Biochemist: A leucine on a loop of the target sits among several side chains of our 63-residue minibinder. The target is a TonB-dependent receptor from Flectobacillus sp. BAB-3569, possibly just one domain of it.

Target sequence: MASIPSENPHVFMKKILYIWISIVTLMAQNALAQGQVVSGVVTGGKEALPGVAVFEKGRSTNGTLTDAKGFFKITLKGQSNTLVFRSLGFKQQEVSVAGRSTVNVTLEDEDKSLDEVVVIGYGQQKKSP

Starting binder: SERREVIKQFRLVLEQMKRRPKTRHKYPKYARFLEEYQARVDAGGDDDGFAEFLARYVALLAD

Folding the sequences together gives this model.
């Protein structure tokens, strides 16, 4: 049986090598998980939209709101390169950032005919029993 | 703080919601939603629930 003294430097070096490979692999995975920072401004019509929900597609817990000037800044954490923009009264929009760090978005008003149906029609028919 | 700025921004959304015929009927739900988050932020602590707040806000918008 081999002695317990370190007369097998090859085994010790292999253990050190595996430790370093594991560290490098973990660091590389963390770097890949560190997503791109994306910023920009959201407008509706001709004015900036505050309080727009900006979130990563497929990862709705990763998101932010636009500020008083419509500005947002978000770090992508998943593997989709797509941001979803959603605000009350405006159509949802999905934008592929495609490696860009600045993305400016203009939202369109939601369909007005839906509001007329809700206001004029009866609420029992399509929204409640 | 950063969370209080989020609340301030959300109040701007609520004010626009009240002024628009398409969205004014939704105002009470969103106002209550904001008050719940405001209370969590005012209580302090390490977890103010922003990720949950955002997920619920996105779900409300999908209605």
């Amino acid at each position: 049986m081999a002695s317990i003294p370190s007369e097998n430097p090859h085994v010790f070096m292999k253990k050190i090598l595996y430790i370093w490979i594991s560290i490098v692999t973990l660091m590389a995975q963390n770097a890949l998980a560190q997503g791109q920072v994306v910023s920009g401004v959201v407008t509706g019509g001709k004015e900036a939209l505050p309080g727009v929900a900006v979130f990563e597609k497929g990862r709705s817990t990763n998101g932010t709101l636009t500020d008083a000037k419509g500005f947002f800044k978000i770090t992508l954490k998943g593997q989709s390169n797509t941001l979803v923009f959603r605000s009350l009264g405006f159509k949802q929009q999905e934008v592929s950032v495609a490696g860009r760090s600045t993305v400016n978005v203009t939202l369109e008003d939601e369909d007005k005919s839906l509001d007329e149906v809700v206001v004029i029609g009866y609420g029992q028919q399509k929204k409640s029993p | 703080s950063e969370r209080r700025e989020v609340i301030k921004q959300f109040r701007l959304v609520l004010e626009q919601m009240k002024r628009r015929p398409k969205t004014r009927h939704k105002y009470p739900k969103y106002a209550r939603f904001l008050e719940e988050y405001q209370a969590r932020v005012d209580a302090g602590g390490d977890d103010d629930g922003f990720a949950e707040f955002l997920a619920r806000y996105v779900a409300l918008l999908a209605d």

Structural biologist: That is Leu88, surrounded by the binder's Met17, Thr23, Lys26, Tyr30 and Leu61. Binder helix 1 also meets target Pro50 and Asp67, while helix 3 lies across the target's strands. All the structures and outcomes we discuss are computed, and none is measured.

Biochemist: What does T23F do?

Structural biologist: It ranks lower than the start, which remains the working design. Thr23, in the loop after helix 1, rests against target Leu88. With phenylalanine there is no reliable placement of the binder, so crowding by the ring is only a guess.

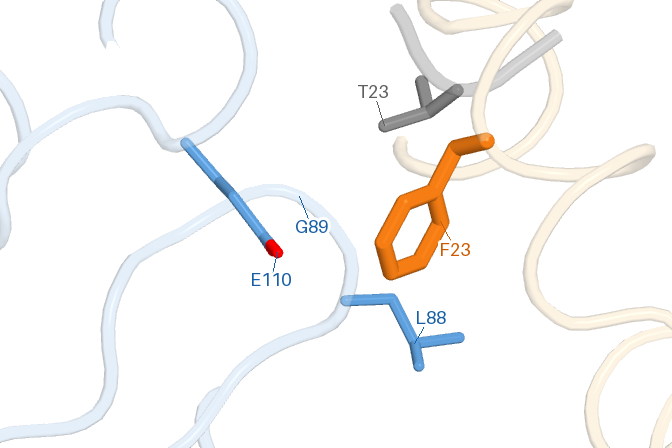
T23F near target Leu88, Gly89 and Glu110, with the old side chain gray, the new one orange and target residues blue. Only one of the repeated predictions is pictured each time, with dashes for its possible hydrogen bonds; a bond that most other predictions lack is treated as absent in the text.

Biochemist: And A62E?

Structural biologist: That mutant ranks lower. Ala62, at the end of helix 3, only grazes target Arg86. Glutamate might seem a natural partner for arginine, but the modelled complex is too uncertain to show a salt bridge or explain the drop.

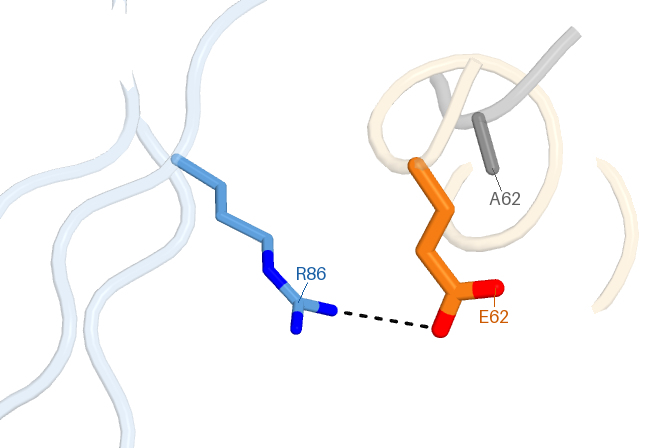
A62E beside target Arg86.

Biochemist: How does Q16A fare?

Structural biologist: It ranks about level and isn't kept. Gln16 in helix 1 brushes target Leu49 and Pro50, and alanine still brushes Pro50. The longer side chain apparently adds little.

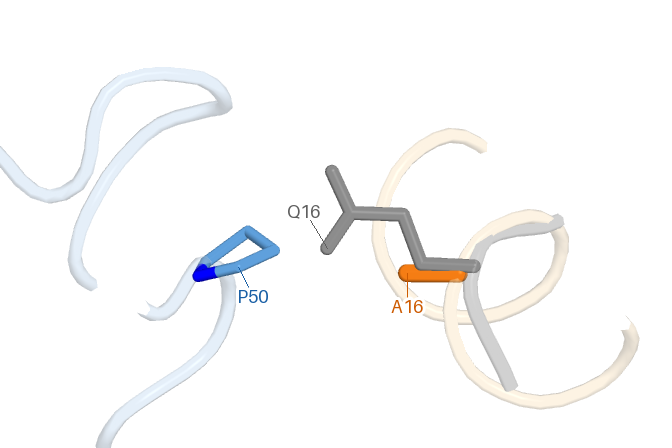
Q16A near target Pro50, with the old binder laid onto the new pose.

Biochemist: What about Q9I?

Structural biologist: It ranks higher and becomes the working design. Gln9 in helix 1 lies against target Asp67, while isoleucine also reaches Pro50 and Thr66. Elsewhere, binder Phe50 picks up target Leu65. A branched hydrocarbon probably suits the proline ring better than a polar amide does.

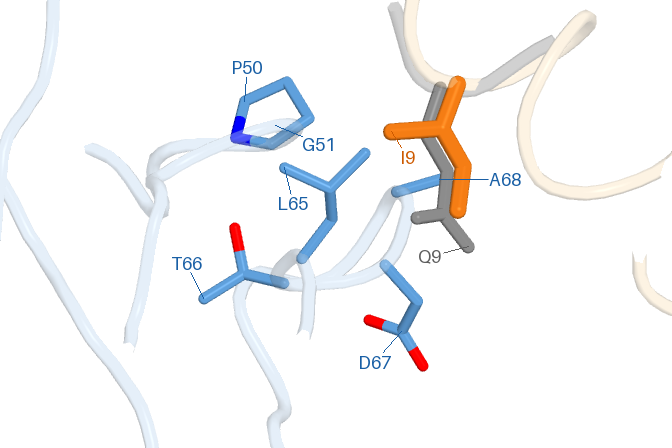
Q9I among target Pro50, Thr66, Asp67 and their neighbours.

Biochemist: What does T23F do on that background?

Structural biologist: It ranks far lower, so threonine stays. Again, a contact with target Leu88 gives way to a complex that can't be modelled with confidence. Both attempts suggest that this loop position accommodates a large ring poorly.

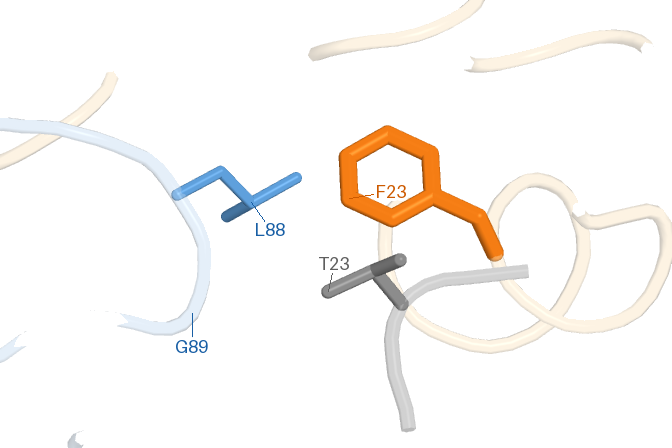
T23F near target Leu88 and Gly89, with the mutant laid onto the earlier design's pose.

Biochemist: How about L54M?

Structural biologist: This ranks higher and is carried forward with Ile9. Leu54 in helix 3 covers target Ala53, Gly63 and Leu65, and methionine adds Thr64. Its flexible, unbranched chain may follow the strand surface better. The backbone of binder Val58 regains a hydrogen bond to target Arg86 seen at the start, though binder Phe50 leaves target Leu65.

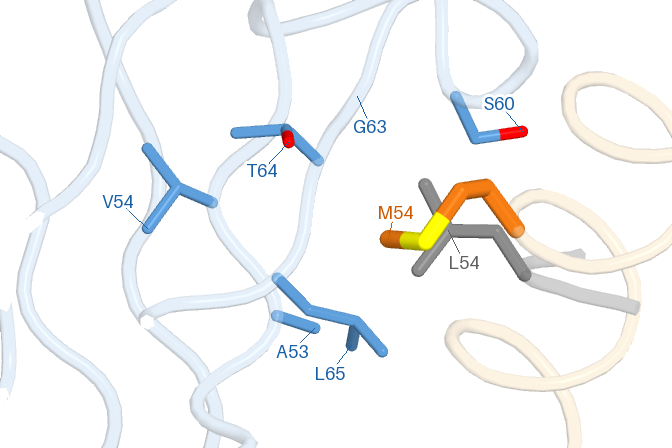
L54M with target residues including Ala53, Gly63, Thr64 and Leu65.

Biochemist: What happens with I9T?

Structural biologist: The mutant ranks far lower, and isoleucine stays. In the working design Ile9 touches target Asp67. Threonine touches both Asp67 and Pro50, and hydrogen-bonds to the backbone of target Ala68. However, the binder shifts, forming other contacts while its Val13 loses target Gly51 and its Lys26 loses target Leu88. The new polar bond may favor a poorer overall fit.

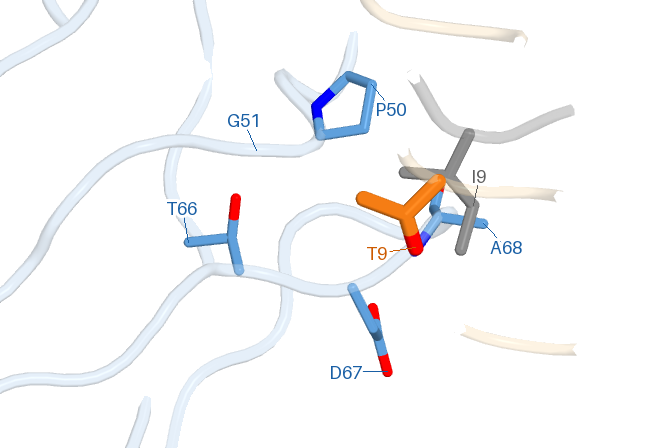
I9T near target Pro50, Asp67 and Ala68, with the old binder laid onto the new pose.

Biochemist: And Y57W?

Structural biologist: It ranks far lower and is dropped. Tyr57 in helix 3 lies on target Ala53 and Leu65 and hydrogen-bonds to the backbone of target Gly51. Tryptophan yields no dependable arrangement. Being larger and lacking the hydroxyl, it presumably can't do both jobs.

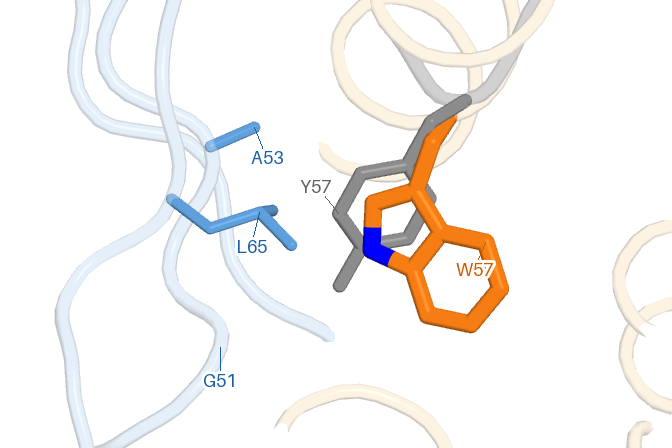
Y57W near target Gly51, Ala53 and Leu65, with the mutant laid onto the earlier design's pose.

Biochemist: Where does L61M land?

Structural biologist: Lower, so leucine is retained. Either side chain on helix 3 meets target Arg86, Ser87 and Leu88. With methionine, though, binder Lys26 loses target Leu88, and binder Val58 loses its backbone bond to target Arg86. Leucine's shape may hold this region in better register.

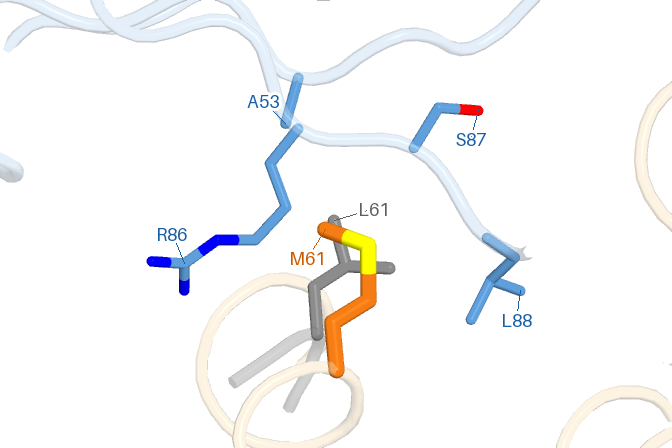
L61M beside target Ala53, Arg86, Ser87 and Leu88.

Biochemist: What comes of A51Y?

Structural biologist: That change ranks far lower and is set aside. Ala51 in helix 3 just reaches target Thr61, whereas tyrosine finds no lasting partner. The binder moves, gaining contacts with target Gly89 and Glu110 but giving up ones with Gly51, Thr64 and Leu88. Perhaps the ring has no room in the original arrangement.

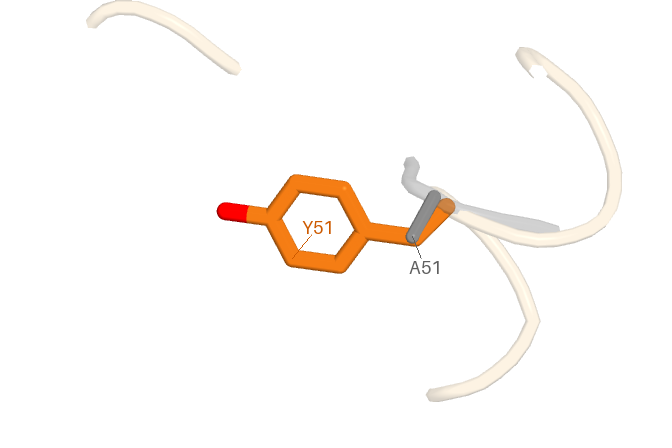
A51Y, with the old binder laid onto the new pose and no target residue close enough to draw.

Biochemist: How does V58E compare?

Structural biologist: It ranks lower, and valine remains. Val58 in helix 3 nestles against target Phe55 and Ser60, with its backbone bonded to target Arg86. Glutamate keeps only the Phe55 contact. A carboxylate is probably a poor match for that aromatic surface, even with arginine nearby.

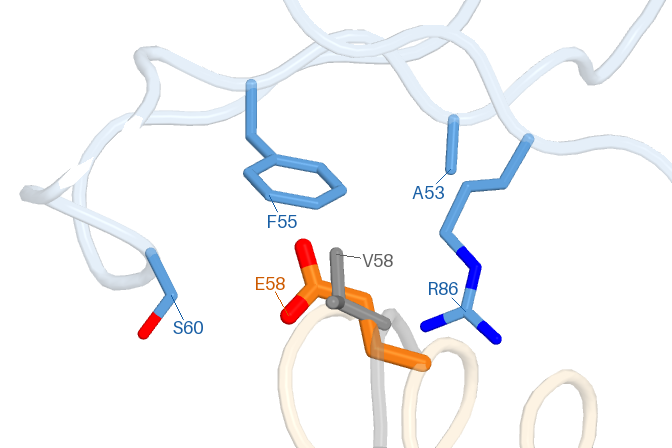
V58E among target Ala53, Phe55, Ser60 and Arg86.

Biochemist: What about K22I?

Structural biologist: Isoleucine ranks far lower and isn't adopted. Lys22 in the binder's loop forms a salt bridge with target Asp111. Its replacement meets target Leu114 and Val118 instead, and the binder shifts, taking its Met54 off target Ala53. The charge pair likely helps to position the binder.

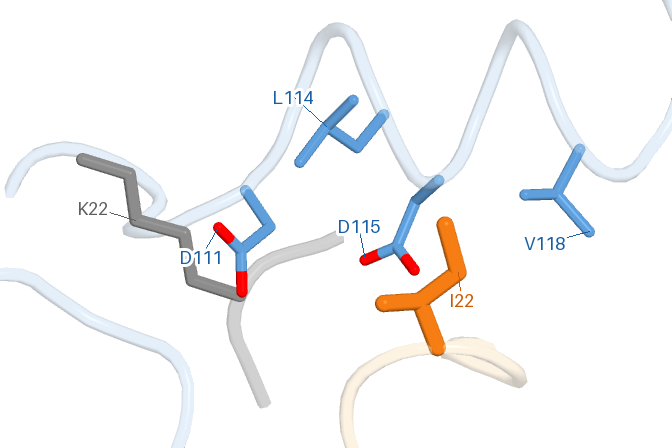
K22I with target Asp111, Leu114, Asp115 and Val118, the old binder laid onto the new pose.

Biochemist: And M54D?

Structural biologist: It ranks far lower, so methionine stays. Aspartate holds none of methionine's contacts with target Ala53, Gly63, Thor64 and Leu65. As the binder repositions, its Tyr57 loses target Ala53 and its Val58 loses target Phe55. Leucine and methionine both cover this patch, where burying a short, charged side chain is probably costly.

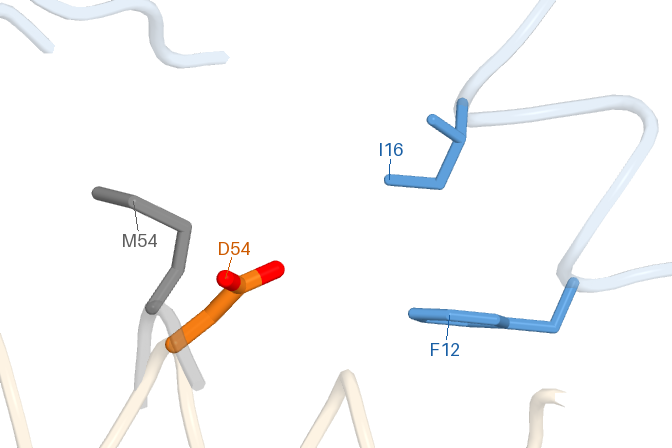
M54D with target Phe12 and Ile16, the old binder laid onto the new pose.

Biochemist: What does A51G do?

Structural biologist: This mutant ranks higher, and the change joins Ile9 and Met54 in the working design. Alanine skims target Thr61, while glycine lightly touches both Thr61 and Ser60. Binder Ala55 now settles against target Ser60. Glycine usually costs helix stability, but here it may allow a closer approach, which would also fit the tyrosine result.

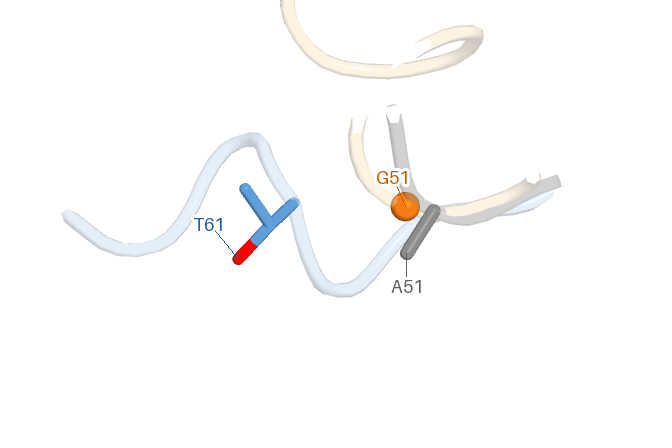
A51G beside target Thr61.

Biochemist: How does M17V fare?

Structural biologist: Far lower in rank, so it is discarded. Met17 in helix 1 presses on target Leu88, which valine scarcely reaches. The binder shifts, its Lys22 loses the salt bridge to target Asp111, and its Glu5 approaches the like-charged target Asp67. Methionine's length seems to matter.

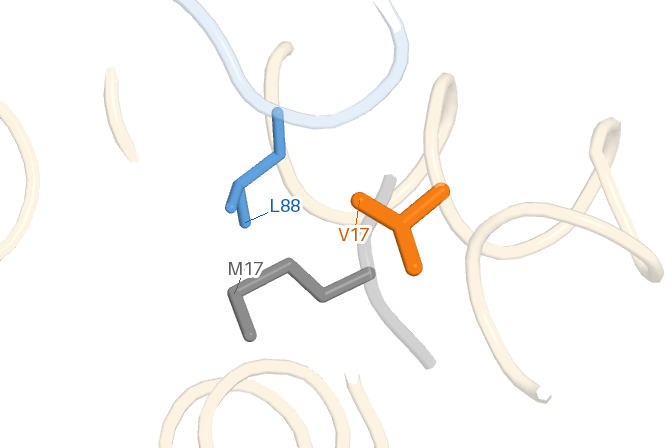
M17V beside target Leu88.

Biochemist: And Y27A?

Structural biologist: It ranks far lower, and tyrosine stays. Neither residue at this helix 2 position has a steady contact with the target, although binder Ala55 loses target Ser60. The contacts don't explain so large a drop. Tyr27 may support the binder's own fold.

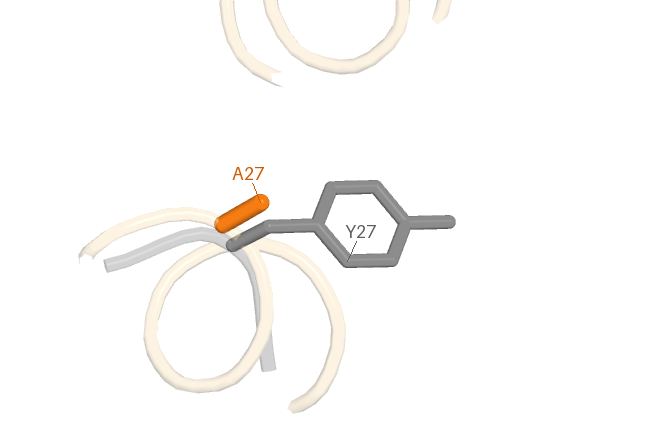
Y27A, with the old binder laid onto the new pose and no target residue close enough to draw.

Biochemist: Which design comes out best overall?

Structural biologist: The one combining Q9I, L54M and A51G. It ranks far higher than the start, and its interface is predicted with confidence.

Final binder: SERREVIKIFRLVLEQMKRRPKTRHKYPKYARFLEEYQARVDAGGDDDGFGEFMARYVALLAD

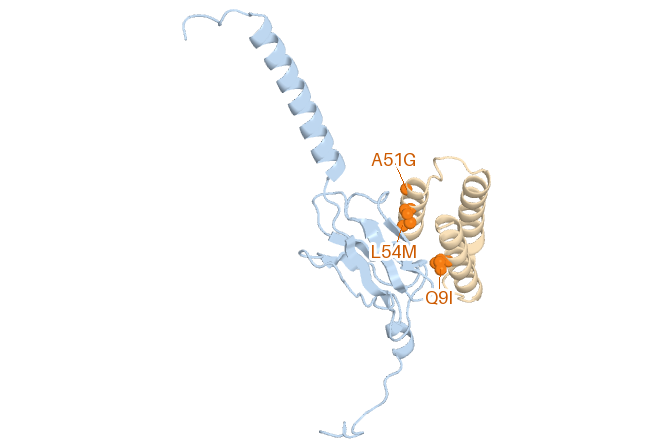
The whole final complex, with the target pale blue, the binder pale orange and the side chains that differ from the start as orange spheres.

Biochemist: So what does this target want from a binder?

Structural biologist: The predictions favor a close, largely nonpolar fit along helix 3. That means flexible Met54 across target Ala53 and Gly63 to Leu65, Tyr57 bonded to the backbone of target Gly51, compact Val58 against target Phe55, and Leu61 beside target Arg86 to Leu88. Binder position 51 does best as glycine among the residues tried.

On helix 1, they favor hydrophobic Ile9 by target Pro50 and Asp67, and Met17 long enough to reach target Leu88. In the binder's loop, they favor small Thr23 next to that leucine and positive Lys22 opposite target Asp111. Binder Tyr27 is worth keeping despite having no steady target contact.

They disfavor large rings at binder positions 23 and 51, acidic residues at 54, 58 and 62, and the loss of charge at 22. Even substitutions that resemble the favored residue rank lower: threonine at 9, valine at 17, tryptophan at 57 and methionine at 61.